# A helical minibinder against a Pseudomonas DUF3077 protein

The starting design is a 92-residue minibinder that lays its second helix along a largely helical target, a DUF3077 domain-containing protein from Pseudomonas. All structures and binding effects described here come from computation, not experiment.

Target sequence: MTHDLDSWTTVGTETCHDLYRIKPGVHVERAFQELSALLSMVRHLTQQADKNDDPVALEAARYLSALARALGTDIESGKALRDAIH

Starting design: SKEENEEIRERLRKKSKKIDKANERAKKAQKNGKGEDSIDERLDILLELINGLSKMFSLLAIMKKEKKDGKKDKKKEKDKKDKKKKKKKEKS

Backbone model:
Amino acid sequence: MTHDLDSWTTVGTETCHDLYRIKPGVHVERAFQELSALLSMVRHLTQQADKNDDPVALEAARYLSALARALGTDIESGKALRDAIH
Amino acid sequence: SKEENEEIRERLRKKSKKIDKANERAKKAQKNGKGEDSIDERLDILLELINGLSKMFSLLAIMKKEKKDGKKDKKKEKDKKDKKKKKKKEKS
């Protein structure tokens, strides 16, 4: 049903860098768009760090990758929570 | 060592190739639909990408550390030789 997808949101349990927390209640389609954008940036920075021996690019890639993992994990938790309610 | 760096470089190339293929799979899955099944498939692929990229960061860090350890080993050997030469000159 369309309610099942609308009920798939972030939960807000995942954190990263001991500072950020994933905002709860973000609908999965928007959250997924943000995850895809994060990974596009991480892939680019990883390539730059490799090709140019750029330590700042490597640090940035690691930094954003932690955020991407928190977001992806939180999206998974959102599906699991939705499924547990049904 | 050079042999370790070449092995790490090859692992990096293999990981980069797998990441590129996974990214293409995610794009194709997005084109096939916007329903829950498509999001599930793409999410699994993106988490796989995160894991692969994390391993690439580790390999890049190891390669940079191996460069430093290689220079450190040569510096230690040079410092040891310089120290011995210094002592010989002081005695003569």
């Amino acid at each position: 049903m369309t309610h099942d997808l609308d009920s798939w949101t972030t939960v807000g349990t995942e954190t990263c860098h001991d500072l950020y927390r994933i905002k709860p209640g973000v609908h999965v389609e928007r959250a997924f768009q943000e995850l895809s954008a994060l990974l596009s940036m991480v892939r680019h920075l990883t390539q730059q760090a490799d090709k140019n021996d750029d330590p700042v690019a490597l640090e940035a890639a690691r930094y954003l990758s932690a955020l991407a993992r928190a977001l992806g994990t939180d999206i998974e938790s959102g599906k699991a929570l939705r499924d547990a309610i049904h | 060592s050079k042999e370790e760096n070449e092995e790490i470089r090859e692992r990096l190339r293999k990981k980069s190739k797998k990441i590129d293929k996974a990214n293409e799979r995610a794009k194709k899955a997005q084109k096939n639909g916007k329903g829950e099944d498509s999001i599930d498939e793409r999410l699994d692929i993106l988490l796989e990408l995160i894991n692969g990229l994390s391993k690439m960061f580790s390999l890049l860090a190891i390669m940079k550390k191996e460069k430093k350890d290689g220079k450190k080993d040569k510096k230690k050997e040079k410092d040891k030789k310089d120290k011995k030469k210094k002592k010989k000159k002081e005695k003569s």

On the binder's second helix, L43, L46, I50, L53 and F57 form a hydrophobic stripe over target residues including F32, L35, L39, V42 and A61. At one end, binder E36 and D40 make salt bridges with target R82 and K79; at the other, binder K67 pairs with target D53. The first helix gathers I19, D20 and N23 around target R43. Each mutant is compared with the working design, the best one up to that point.

## E36M/L43W

E36M/L43W is predicted to destabilize the complex severely, and the mutant cannot be placed reliably on the target. Methionine gives up the salt bridge from binder E36 to target R82, while tryptophan adds bulk where binder L43 fits against target F32, I75 and E76. Either change could be responsible.

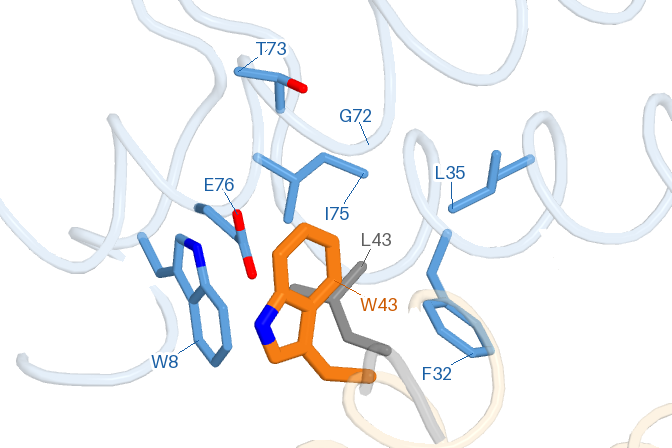
L43W laid onto the earlier design's pose near target F32, I75 and E76, with the old side chain gray, the new one orange and target residues blue. The close-ups each come from a single predicted structure, whose polar contacts are dashed; some don't hold up in repeat predictions, and the text doesn't count them.

## L49K

The L49K mutant underperforms in silico. Binder L49 only grazes target L39, and lysine makes fuller contact, but brings a charge to a hydrophobic neighbor. Binder N23, L43 and L53 lose touch with target R43, E76 and T46, respectively. A new salt bridge from binder K64 to target D53 apparently does not compensate.

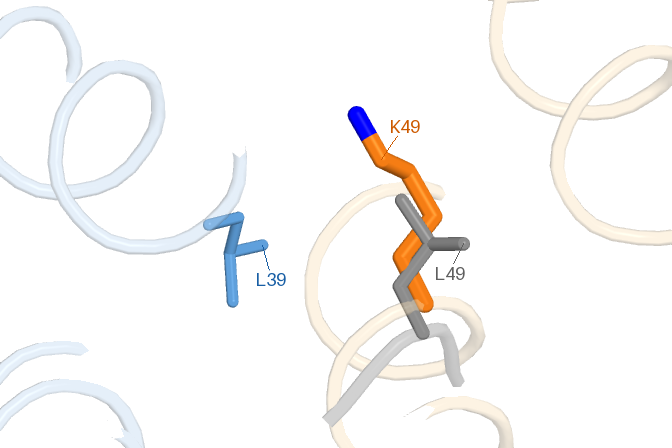
L49K beside target L39.

## R42K/L46M

A large predicted loss follows R42K/L46M, with no dependable binding geometry. In the working design, both binder residues rest against target F32, and L46 also reaches L35, S36 and L39. Lysine keeps the charge but lacks arginine's flat guanidinium group, and methionine is more flexible than leucine. Either might loosen the fit around F32.

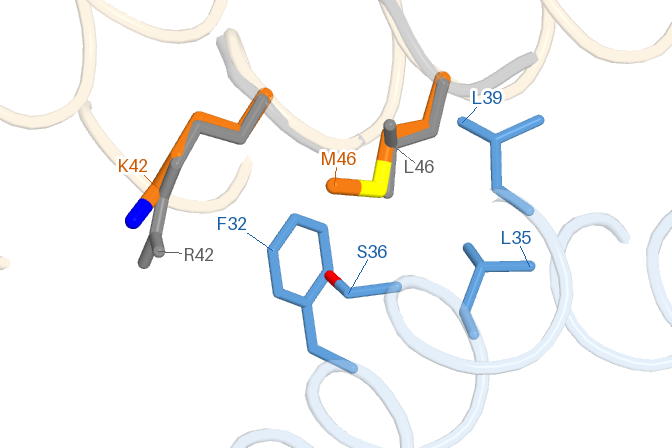
L46M and R42K with target F32, L35, S36 and L39.

## E36L/L60A

With E36L/L60A, the design underperforms badly in silico and its position becomes uncertain. Leucine cannot keep binder E36's salt bridge to target R82, and alanine removes most of the side chain that binder L60 lays against target D50 and L58. Both mutants lacking E36 fare poorly, but each carries another mutation, so the glutamate's importance remains unproven.

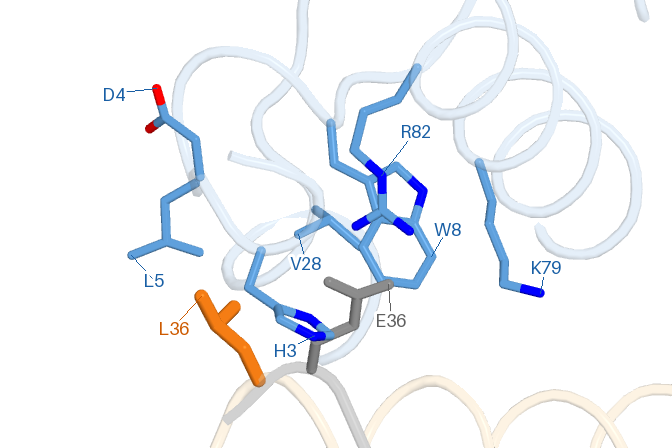
E36L near target L5, W8 and R82.

## L43F

L43F alone is predicted to destabilize the complex greatly, leaving no trustworthy pose. Binder L43 sits among target F32, I75 and E76. Phenylalanine is also hydrophobic, so the likely problem is shape: a rigid ring may not fit the space that leucine fills. The same crowding could account for the earlier mutant containing L43W.

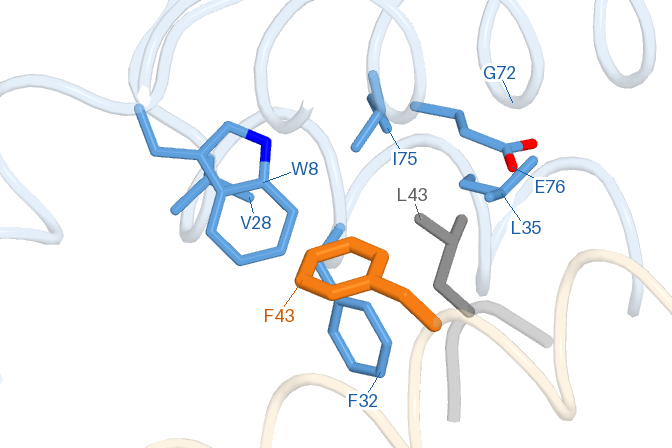
L43F among target residues including F32, I75 and E76.

## N23L/L47Y

The pair N23L/L47Y gives a steep predicted loss, and its placement is unresolved. Binder N23 lies against target R43, and binder L47 against target G72 and E76. Glycine lets a neighboring helix approach closely, which may leave little room for tyrosine, though the loss of the polar amide at binder position 23 could also contribute.

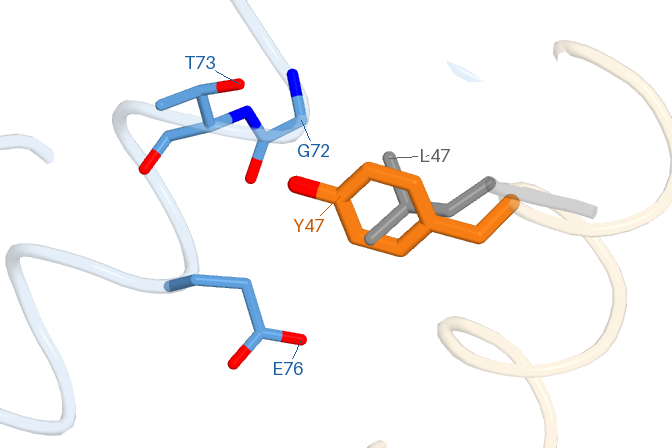
L47Y near target G72, T73 and E76.

## D44Y

D44Y falls far short of the working design in silico, with no convincing docked arrangement. Binder D44 lies near target E76, so removing its negative charge might be expected to relieve repulsion. The contacts do not explain the result, although tyrosine may simply be too large here.

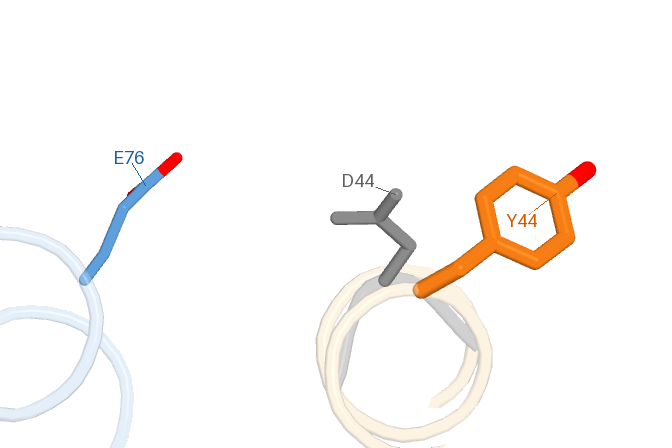
D44Y beside target E76.

## N23L

On its own, N23L is predicted to destabilize the complex. Leucine still touches target R43, but binder L53 and M56 lose target T46, and binder F57 loses target L58. New contacts from binder I39 to target F32 and binder K64 to target D53 suggest a shifted fit. The loss is milder than with N23L/L47Y, implying that tyrosine adds damage in that pair.

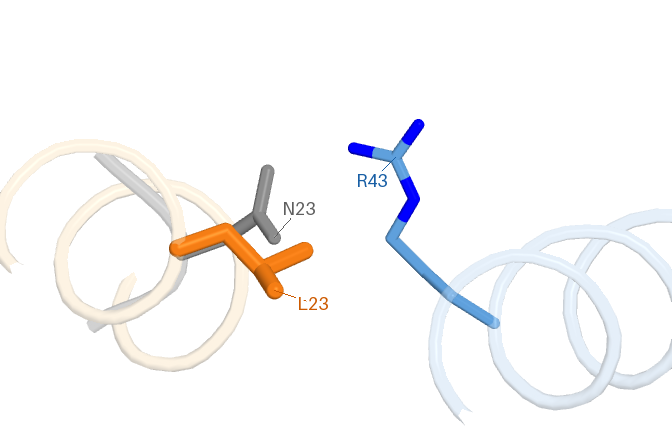
N23L beside target R43.

## I39Q/L53P

I39Q/L53P brings a heavy predicted loss, and no reliable pose emerges. Glutamine replaces binder I39 next to target W8 and V28. Proline replaces binder L53, which covers target V42, R43 and T46 from the middle of the second helix. Because proline interrupts helical hydrogen bonding, it is the likelier culprit, but neither mutation is tested alone.

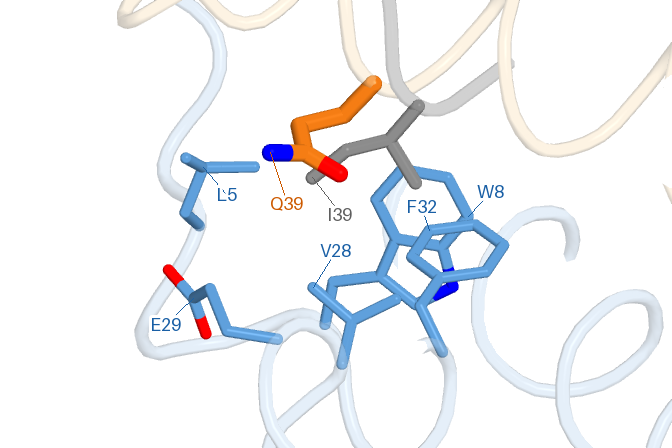
I39Q near target W8, V28, E29 and F32.

## D40W

Introducing D40W makes the design underperform in silico. Tryptophan spreads across target W8, E76 and K79, but sacrifices the aspartate's salt bridge with K79. Binder L43 also loses target F32, and binder N23 loses target R43. At this charged edge, an ion pair appears more valuable than a broad aromatic surface.

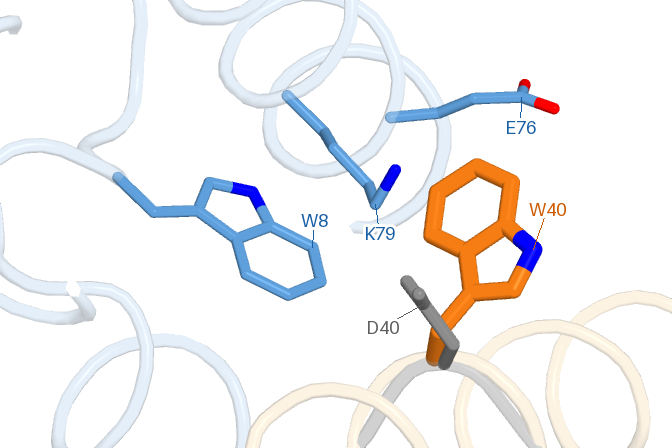
D40W with target W8, E76 and K79.

## F57I

F57I outperforms the starting design in silico and becomes the working design. Binder F57 spans target V42, T46, L58, A61, R62 and S65, whereas isoleucine touches only A61 and R62. Binder L53 loses target T46 as well. Shrinking contact does not itself explain a gain; one possibility is that the smaller hydrophobic side chain lets the helices sit together with less strain.

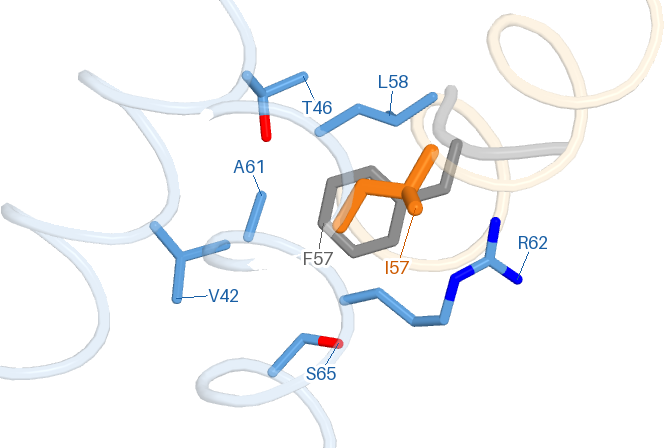
F57I among target V42, T46, L58, A61, R62 and S65.

## I19V/I39K

Added to F57I, I19V/I39K is predicted to stabilize the complex, and both mutations are carried forward. Binder V19 settles against target R43, which isoleucine only brushes in the F57I design. At binder position 39, isoleucine's contacts with target L5, W8 and V28 give way to lysine's with L5 and F32, plus a salt bridge to E29. Lysine seems suited to this border, offering a hydrocarbon stem and a charged tip.

Elsewhere, binder D40 gains a salt bridge to target R82, R42 hydrogen-bonds to target S36, and L49 meets target L39. Binder D44 no longer sits close to the like charge of target E76, while binder E36 and L46 lose target W8 and S36, respectively. The gain cannot be assigned to either mutation alone.

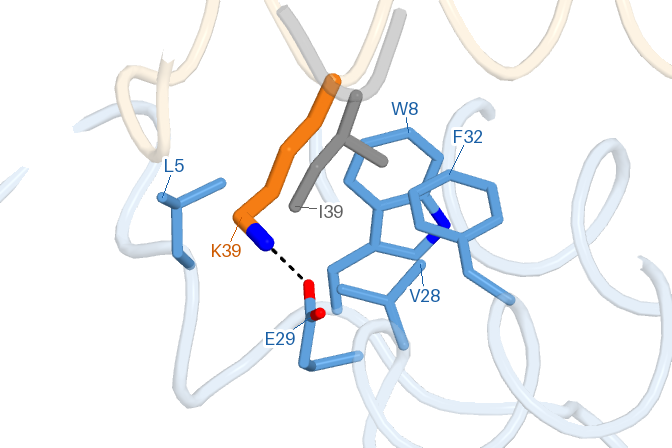
I39K near target L5, W8, V28, E29 and F32.

## R13D/K34M

R13D/K34M leaves predicted binding essentially unchanged and is not kept. Neither binder R13, on the first helix, nor K34, in a loop, has a lasting target contact before or after mutation, which probably explains the tolerance. Binder L60 picks up target T46, while binder V19 loses target R43.

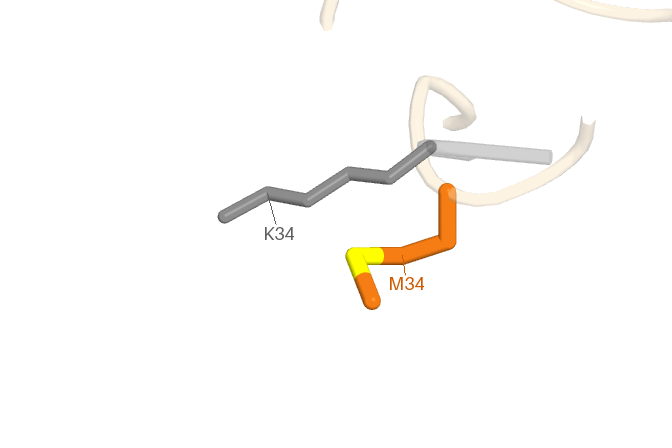
K34M, with no target residue close enough to be drawn.

## L60I

The L60I mutant performs about as well as the working design in silico, so leucine stays. Isoleucine retains target D50 and L58 and adds T46. Binder S54 gains a hydrogen bond to target S65, and binder K64 one to the backbone of target A49. These additions bring no clear predicted gain, and either branched side chain seems adequate.

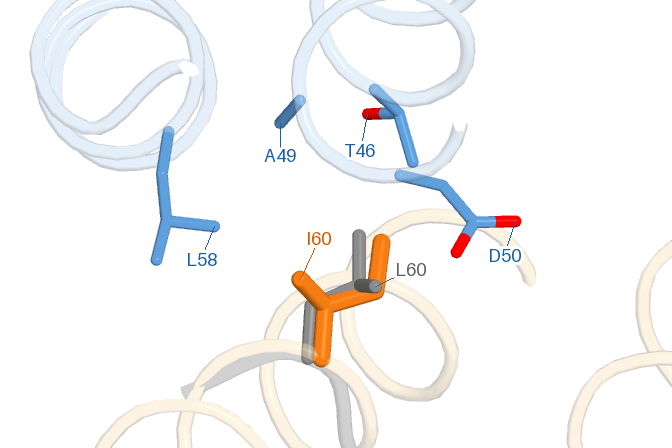
L60I with target T46, A49, D50 and L58.

## L49A/L60I

Combining L49A/L60I is predicted to destabilize the complex sharply. Binder I60 makes the same contacts as in the neutral single mutant, which points to L49A. Alanine scarcely reaches target L39, and binder V19 and N23 both lose target R43, although binder S54 gains a hydrogen bond to target R69. Together with L49K, this suggests that binder position 49 needs both bulk and hydrophobicity, perhaps to help position the first helix.

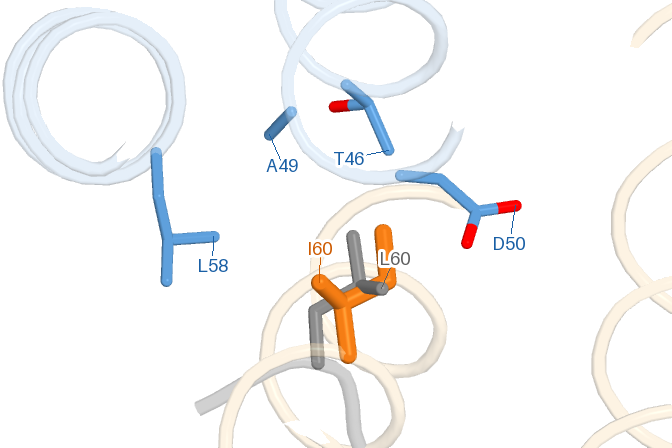
L60I in the L49A/L60I mutant, with target T46, A49, D50 and L58.

## L60I/D79E

L60I/D79E yields neither a clear predicted gain nor a loss, and is set aside. Binder I60 again touches target T46, D50 and L58, and the hydrogen bond from binder S54 to target S65 recurs. Binder position 79, farther along the second helix, makes no persistent target contact with either acidic side chain.

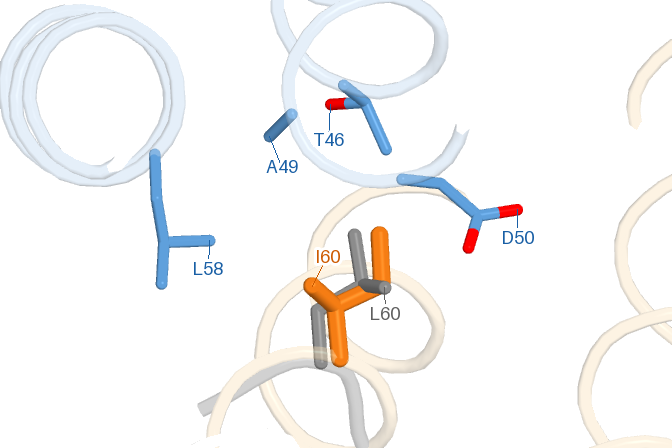
L60I in the L60I/D79E mutant, with target T46, A49, D50 and L58.

## The final design

The best design overall carries I19V/I39K/F57I. It outperforms the start by a wide margin in silico, and its interface is predicted with confidence.

Final design: SKEENEEIRERLRKKSKKVDKANERAKKAQKNGKGEDSKDERLDILLELINGLSKMISLLAIMKKEKKDGKKDKKKEKDKKDKKKKKKKEKS

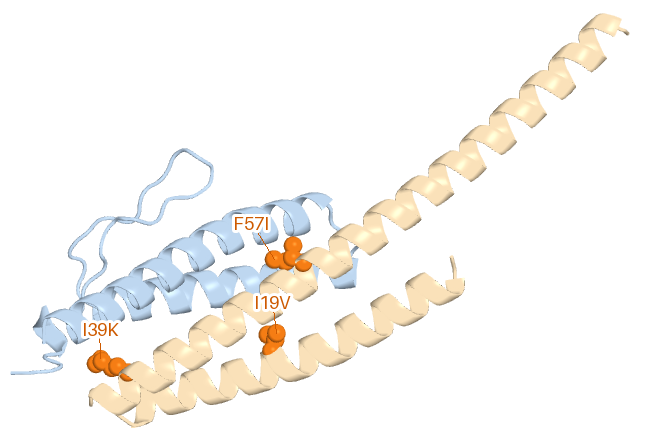
The final complex, with the target pale blue, the binder pale orange and side chains that differ from the start as orange spheres.

## What the target wants from a binder

The predictions favor a helix with a stripe of medium-sized aliphatic side chains. Binder L43, L46, L49, I50 and L53 cover the target surface around F32, L35, L39 and V42, with L47 against target G72. The clearest preferences are leucine over phenylalanine at binder position 43, isoleucine over phenylalanine at 57, and leucine over lysine or alanine at 49. Position 60 accepts leucine or isoleucine beside target L58.

Around this stripe, the predictions favor complementary polar groups. Binder D40 pairs with target K79 and R82, and E36 with R82. Binder K39 reaches target E29, though its benefit is seen only together with V19. Binder D20 pairs with target R43, where N23 is preferred to leucine. Binder R9 and K67 meet target D50 and D53, while R42 and N51 hydrogen-bond to target S36 and R69; these last contacts are not tested individually.

The predictions argue against aromatic replacements at binder positions 40, 43, 44 and probably 47, and, less directly, against proline within the binding helix. They favor close fit and matched charges over simply adding contact.